# Nanobody mutations against a DUF6916 domain

A binding site built largely from β-strands poses a double chemical problem: greasy side chains have to be covered, while any backbone amide or carbonyl stripped of water needs a new hydrogen-bond partner. Here that site belongs to a DUF6916 domain-containing protein from Gammaproteobacteria, and the binder is a nanobody (VHH). All structures, and all verdicts on whether a mutation strengthens, weakens or maintains binding, come from computation rather than experiment.

Target sequence: MQQISQERFTQHQGSQFEVLAAPDYPLQLEAVNSSTPPSPEFEAFSLNFSGPRPHLPQATYVLQHAELGELALFITPVAERGGRIEYESVFVRQRVA

Starting nanobody: QVQLVESGGGLVQPGGSLRLSCAASGITDDMFLGGWYRQAPGKQRELVARSISVGRIKYADSVKGRFTISRDNDKSTVYLQMNSLKPEDTAVYYCNIIEVQQRGPGGDDSWGQGTQVTVSS

The predicted pose of the binder on its target:
């Protein structure tokens, strides 16, 4: 499975991801946020998703995206606003040359 | 730098059982999903079983009810329990590890070198 860049996620802000373990549960990518990495060879960013009630428990999920294909993300529910659940996926990983 | 070593293959009679093991090294946490694929001579590699979430497994229709995937986090090992084996299950079995996007340094999926399973009388 190929690594997906922060830039590719940013290009697909606003798009929906299918959760294979819960196929009727759409996750919408709301934001991609940069963070300060621990050192120059690392990158740090987060993805914020939203989805309907009831929330998905914190876990690793295989997602399907029309353009990005299949990917595995660790996803944490972090808030509920306006009847929707907010989620976060935090990245701290070594940069690809 | 994930390295995978499969073991547990062999010759078994129809109706027999085998347990395949896949020892993974270079994995630092439990943020990975394990899977098993197989390839018979002259055929494409096909899915046997893979985790798609905690407690959620996708199995090929041909093995449902007979094969079970599991893992042992303490040993970084993925297992495939194969019961009620049939001649059609004869193939080289490959372990595959899918790492979450958040942790990988980049690169392709990790695969082992394979272990032969032969079911014949």
């Amino acid at each position: 499975m190929q690594q997906i860049s922060q830039e590719r996620f940013t290009q697909h802000q606003g798009s929906q991801f299918e959760v294979l373990a819960a196929p009727d549960y759409p996750l919408q990518l709301e934001a991609v946020n940069s963070s300060t990495p621990p050192s120059p060879e690392f990158e740090a960013f987060s993805l914020n998703f939203s989805g309907p009630r009831p929330h998905l428990p914190q876990a690793t999920y295989v997602l399907q995206h029309a353009e990005l294909g299949e990917l595995a993300l660790f996803i944490t529910p972090v808030a509920e606003r306006g009847g929707r659940i907010e989620y976060e996926s935090v990245f701290v990983r070594q940069r690809v040359a | 730098q994930v390295q995978l070593v499969e073991s547990g293959g062999g010759l078994v009679q129809p109706g027999g059982s085998l347990r395949l093991s896949c020892a993974a090294s270079g994995i630092t946490d439990d943020m990975f999903l394990g899977g098993w694929y197989r390839q018979a001579p002259g055929k494409q590699r096909e899915l046997v079983a893979r985790s798609i979430s905690v407690g959620r497994i996708k199995y090929a229709d041909s093995v449902k009810g007979r094969f079970t995937i599991s893992r042992d986090n303490d040993k970084s090992t993925v297992y495939l329990q194969m019961n009620s084996l049939k001649p059609e299950d004869t193939a080289v079995y490959y372990c595959n590890i899918i790492e979450v996007q958040q942790r990988g340094p980049g690169g392709d999926d990790s695969w082992g070198q394979g272990t032969q399973v032969t079911v014949s009388s």

Numbering is sequential along each chain and follows no antibody scheme. Every mutation is in the nanobody, and each trial is built on and compared with the incumbent, the best design so far.

At the start, the nanobody's CDR1 rests on target T60 and F74, and CDR2 meets L20, A21, Y61, V62 and E70. CDR3 runs along the target's L71–F74 strand and reaches F91 and the N-terminus.

## Trial 1: Q101S

Q101S sharply decreases predicted affinity. In CDR3, the glutamine lies against target Q3, I4, L71, L73 and F91, pairs its backbone with A72, and hydrogen-bonds to Q2, I4 and R93. With serine there is no reliable model of the complex to inspect. Such a short side chain probably leaves this largely hydrophobic patch uncovered.

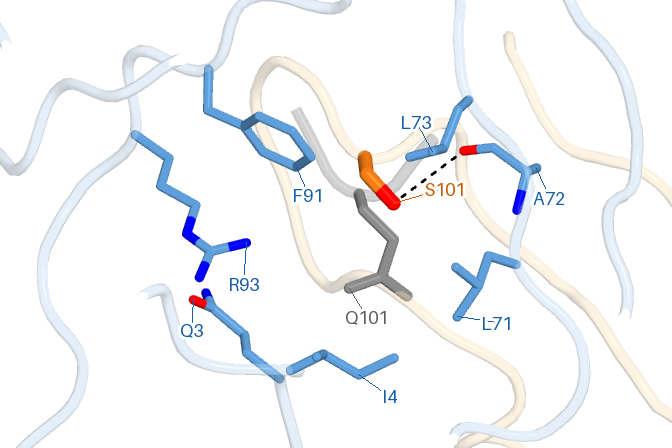
Q101S near target I4, L71, L73 and F91, with the old side chain gray, the new one orange and target residues blue. Here and below, any dashes link polar atoms that lie close in one sampled model; the discussion ignores those that don't recur across predictions.

## Trial 2: S53G

S53G scores far above the starting design and becomes the incumbent. The CDR2 serine sits against target Y61, whereas glycine only brushes A21, T60 and Y61. The gains appear elsewhere: nanobody V54 reaches Y61, V100 reaches L73, and the D30 backbone hydrogen-bonds to T60. Removing the side chain plausibly lets the loops settle closer.

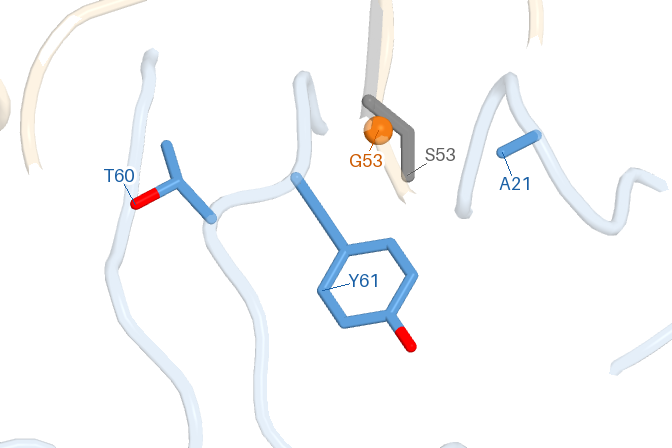
S53G beside target A21, T60 and Y61.

## Trial 3: M31F and E99V

Together, M31F and E99V are predicted to be very harmful. The CDR1 methionine leans on target F74, but phenylalanine finds no lasting contact, despite the chance to pair aromatic rings. Position 99 grazes target A72 either way. Hydrogen bonds to target T60, R93 and V90 also disappear. The rigid ring may fit poorly, though neither mutation is tested alone.

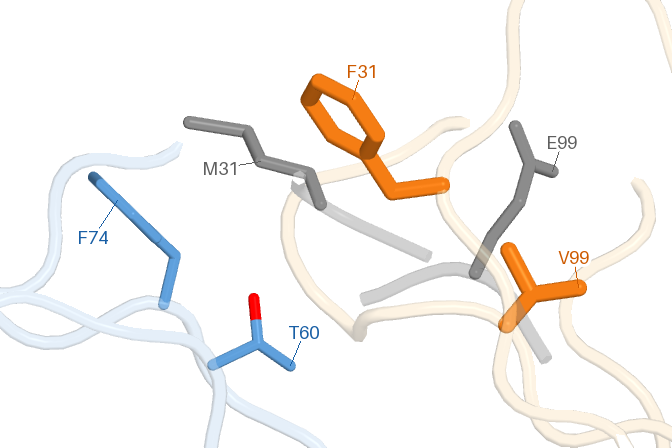
M31F and E99V, shown with target T60 and F74.

## Trial 4: I98L and Q102N

With I98L and Q102N, predicted affinity decreases steeply. Leucine gains contact with target M1, V62, E70 and A72. Asparagine keeps the glutamine's hydrogen bonds to the target's F74 and V90 backbone but gives up L73 and the backbone pairing with V92. Nanobody D30 and L33 both lose target T60. New contacts may come at the cost of seating CDR1, but the blame cannot be divided.

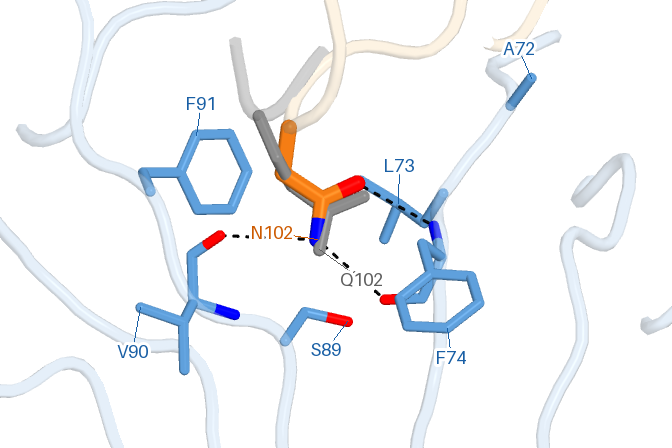
Q102N among target L73, F74, V90 and F91.

## Trial 5: M31Q and V100P

The pair M31Q and V100P is predicted to be helpful, and both enter the incumbent. Glutamine keeps the methionine's contact with target F74, and its backbone takes over the hydrogen bond to T60 from nanobody D30. Proline retains the valine's contacts with target T60 and L73 and exchanges A72 for F74. Its ring may stiffen CDR3 while offering a compact nonpolar face. The bonds to target R93 and V90 lost in trial 3 vanish here too, so they seem dispensable.

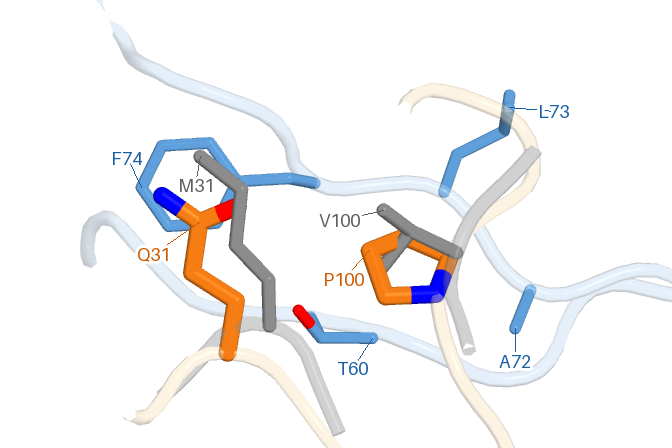
V100P and M31Q with target T60, A72, L73 and F74.

## Trial 6: Q102Y

Q102Y scores far below the incumbent. Glutamine hydrogen-bonds to the target's F74 backbone and lies against F74 and F91, while tyrosine merely skims V92. Neighbouring nanobody Q101 also loses target I4 and F91. The ring seems too bulky for a place where a slender amide can reach the backbone.

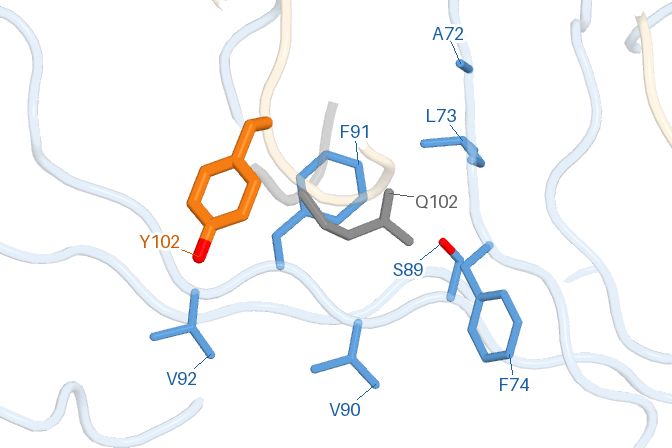
Q102Y near target F74, F91 and V92.

## Trial 7: G53L

G53L brings a large decrease in predicted affinity. Leucine makes firmer contact with target A21 and Y61 than glycine does, but nanobody Q31 loses T60 and F74, and L33 loses T60. A side chain here appears to prop CDR1 away from the target, consistent with the earlier benefit of removing serine.

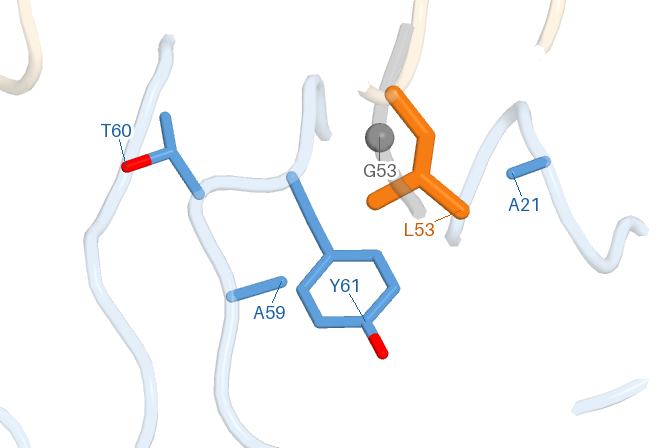
G53L beside target A21, T60 and Y61.

## Trial 8: L33V

L33V is predicted to be harmful. The CDR1 leucine touches target T60, and valine keeps that contact while adding V62. The contacts do not explain the decline.

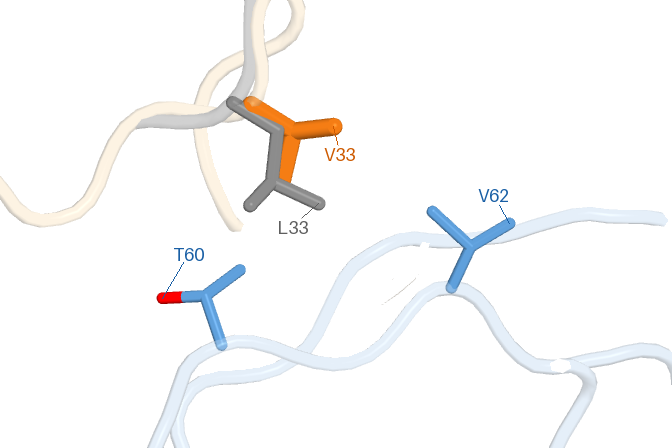
L33V next to target T60 and V62.

## Trial 9: P100T

P100T lowers predicted affinity substantially. Proline covers target T60, L73 and F74, whereas threonine touches T60 and A72, and nanobody V54 slips off target P57. Threonine brings a hydroxyl to a greasy surface and frees the backbone, and either could cost binding. The result suggests that proline contributes to the gain in trial 5.

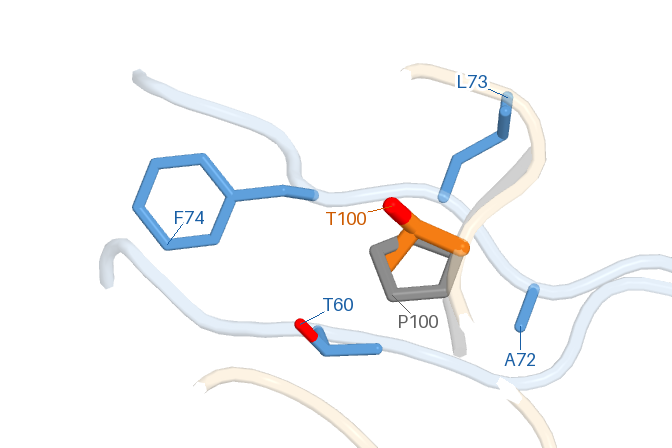
P100T with target T60, A72, L73 and F74.

## Trial 10: Q31R, L33H, V54I and D109S

The combination of Q31R, L33H, V54I and D109S scores well below the incumbent. Arginine stays on target F74 but loses the backbone hydrogen bond to T60. Histidine makes its own bond to the T60 backbone, isoleucine adds target A21, and serine drops a faint contact with M1. Nanobody P100 comes away from target L73 and F74, which may outweigh the additions, although no single mutation can be held responsible.

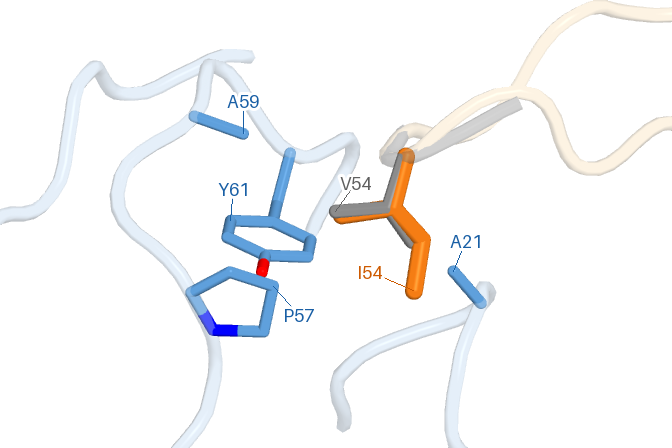
V54I among target A21, P57, A59 and Y61.

## Trial 11: L33V and P100T

Combined, L33V and P100T are predicted to be strongly harmful. Valine now has no stable target contact. Threonine touches target T60, A72 and L73 but misses F74, and nanobody Q31 lets go of both T60 and F74. Each mutation is unfavorable alone, and neither rescues the other.

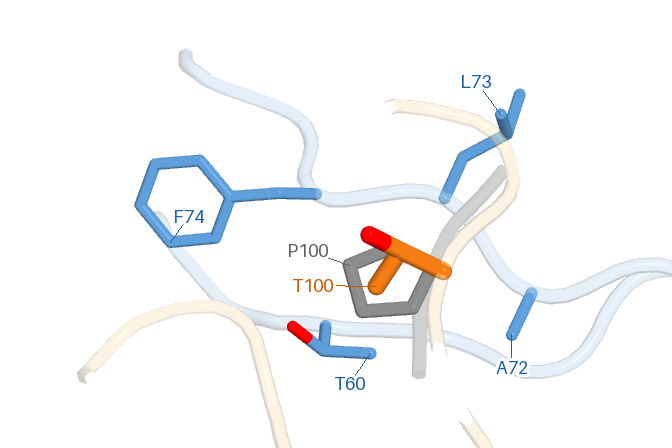
P100T alongside target T60, A72, L73 and F74.

## Trial 12: L33V, G53E, P105F and D108E

For L33V, G53E, P105F and D108E together, predicted affinity decreases greatly. Valine again adds target V62, E53 rests on Y61, and F105 reaches Q94, while E108 loosens the aspartate's contact with M1. CDR3 gains backbone hydrogen bonds to target V92 and Q94, but nanobody I52 loses L20 and V62, including its backbone pairing. Crowding at 53 may dislodge CDR2, though this trial does not isolate it.

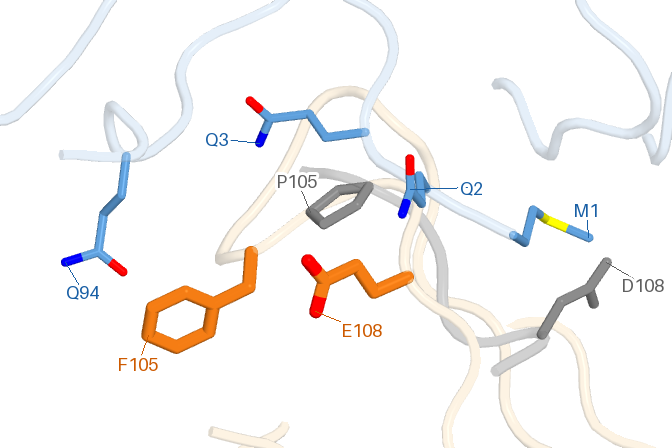
P105F and D108E with target M1, Q2, Q3 and Q94, the old binder laid onto the new pose.

## Trial 13: V54P, Q101I, Q102N and D108G

With V54P, Q101I, Q102N and D108G, predicted affinity increases, and all four pass into the incumbent. Proline stays on target Y61 and trades P57 for A59. Isoleucine keeps target L71, L73, F91 and the backbone pairing with A72, while shedding the glutamine's other hydrogen bonds. Set beside the serine result, this suggests that 101 mainly needs enough bulk to cover the hydrophobic patch.

Asparagine retains the glutamine's contacts and adds target L73 and a hydrogen bond to the V90 backbone. Glycine abandons target M1, and nanobody R103 settles on F74. The credit belongs to the set, especially as Q102N also features in the unfavorable trial 4.

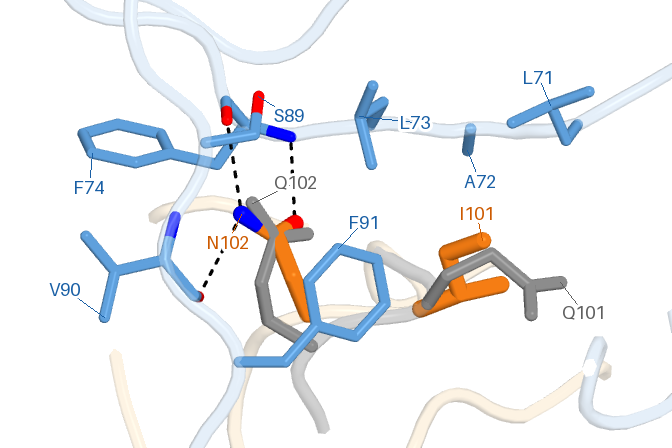
Q101I and Q102N with target L71, L73, F74, V90 and F91.

## Trial 14: E99D, P100E, N102Y and D109Y

E99D, P100E, N102Y and D109Y jointly score far below the incumbent. Position 99 remains out of contact, E100 only grazes target F74 and F91, and Y102 loses the asparagine's whole network. Y109 finds a hydrogen bond to target E70, but the nanobody shifts and I101 leaves L71, A72 and L73. A charge at 100 and a large ring at 102 probably both disturb the fit.

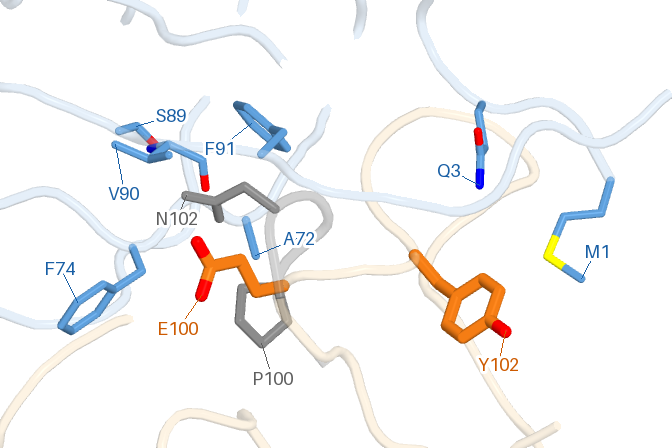
P100E and N102Y near target F74, V90 and F91.

## Trial 15: N102Y

N102Y alone is predicted to be very harmful. Tyrosine still touches target F74 and F91, but it loses L73 and the hydrogen bonds to the F74 and V90 backbone. Nanobody R103 also leaves F74. As in trial 6, an aromatic ring seems unable to replace an amide that satisfies the target's backbone.

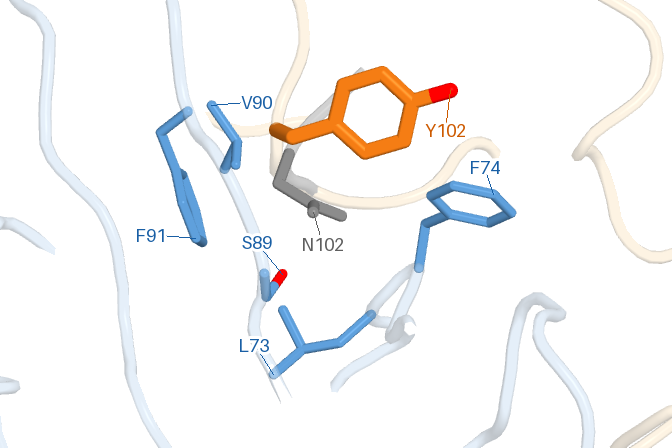
N102Y among target L73, F74, V90 and F91.

## Trial 16: D109V

D109V is predicted to be harmless but brings no gain, so the incumbent stays. Aspartate and valine both barely reach target M1, which probably explains why removing the charge matters so little.

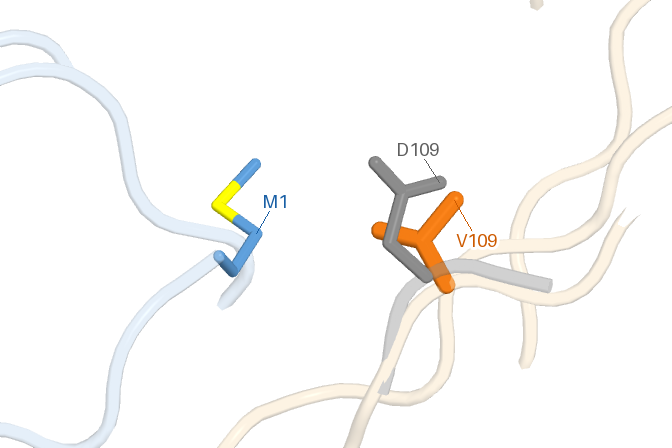
D109V near target M1.

## Trial 17: Q31N and R56G

Q31N with R56G scores about level with the incumbent and is not kept. Asparagine preserves the contact with target F74 and the hydrogen bond to T60, which comes from the nanobody backbone and needs no particular side-chain length. Glycine gives up most of the arginine's contact with target A21, suggesting that this contact adds little.

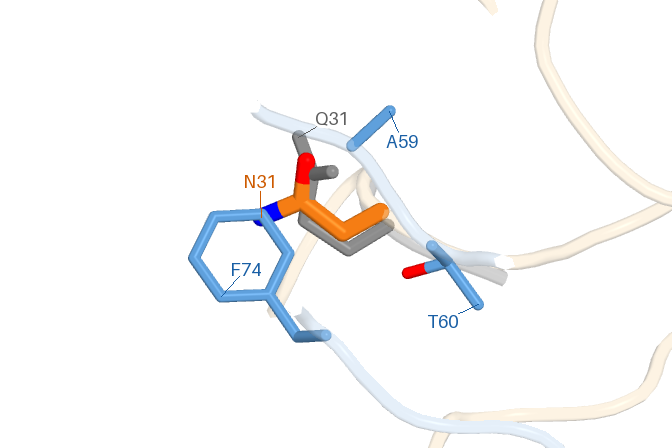
Q31N beside target A59, T60 and F74.

## Trial 18: N102F and R103Y

N102F with R103Y markedly decreases predicted affinity. Phenylalanine touches target F74 and pairs its backbone with V92, but lacks the asparagine's hydrogen bonds and its contacts with L73 and F91. Tyrosine at 103 lies on target V92, whereas arginine lies on F74. The outcome matches the other aromatic substitutions at 102, though R103Y may contribute.

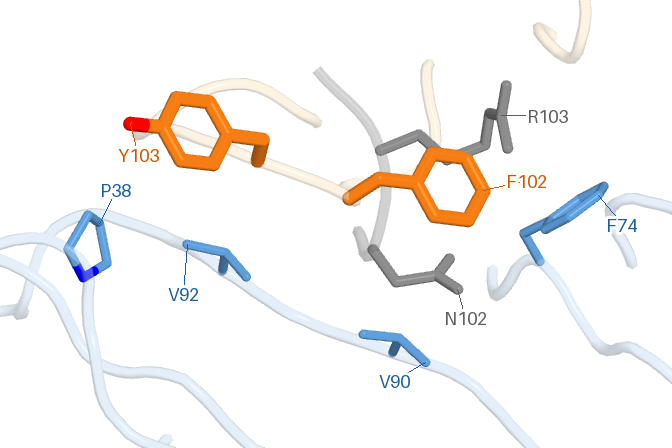
N102F and R103Y with target F74, V90 and V92, the old binder laid onto the new pose.

## The final design

The best design comes from trial 13 and carries M31Q, S53G, V54P, V100P, Q101I, Q102N and D108G. It scores far above the starting nanobody, and its interface is predicted with confidence.

Final nanobody: QVQLVESGGGLVQPGGSLRLSCAASGITDDQFLGGWYRQAPGKQRELVARSIGPGRIKYADSVKGRFTISRDNDKSTVYLQMNSLKPEDTAVYYCNIIEPINRGPGGGDSWGQGTQVTVSS

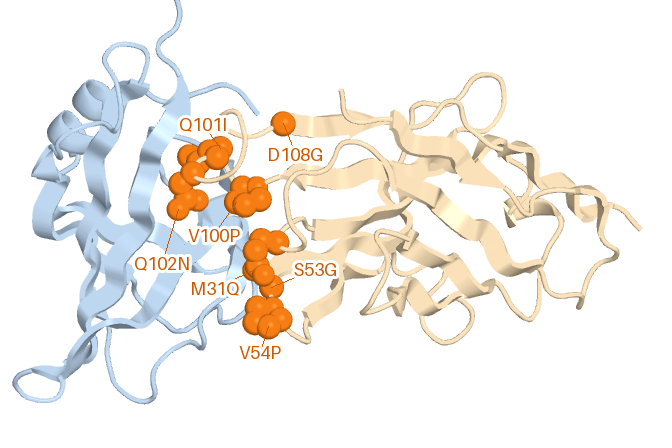
The final complex, with the target pale blue, the nanobody pale orange and side chains that differ from the start as orange spheres.

## What this target wants

The predictions favor a CDR3 that covers the target's hydrophobic strands while satisfying their backbone. At nanobody 100, that means proline against target T60, L73 and F74. Position 101 suits a sizeable side chain such as isoleucine over L71, L73 and F91, with its backbone paired to A72. Position 102 suits an amide, asparagine in the best design, that reaches the F74 and V90 backbone.

In CDR2, the models favor glycine at 53. The best design also keeps nanobody I52 on target L20, A21 and V62, P54 on A59 and Y61, and a salt bridge from R50 to target E70. In CDR1, leucine is preferred at 33, and glutamine or asparagine serves at 31 beside target T60 and F74. Nanobody positions 56 and 109 appear tolerant.

The changes to avoid, by these predictions, are aromatic rings at 102, serine at 101, polar or charged replacements at 100, valine at 33 and added bulk at 53. A new contact is seldom worth having if it pulls another loop off the target.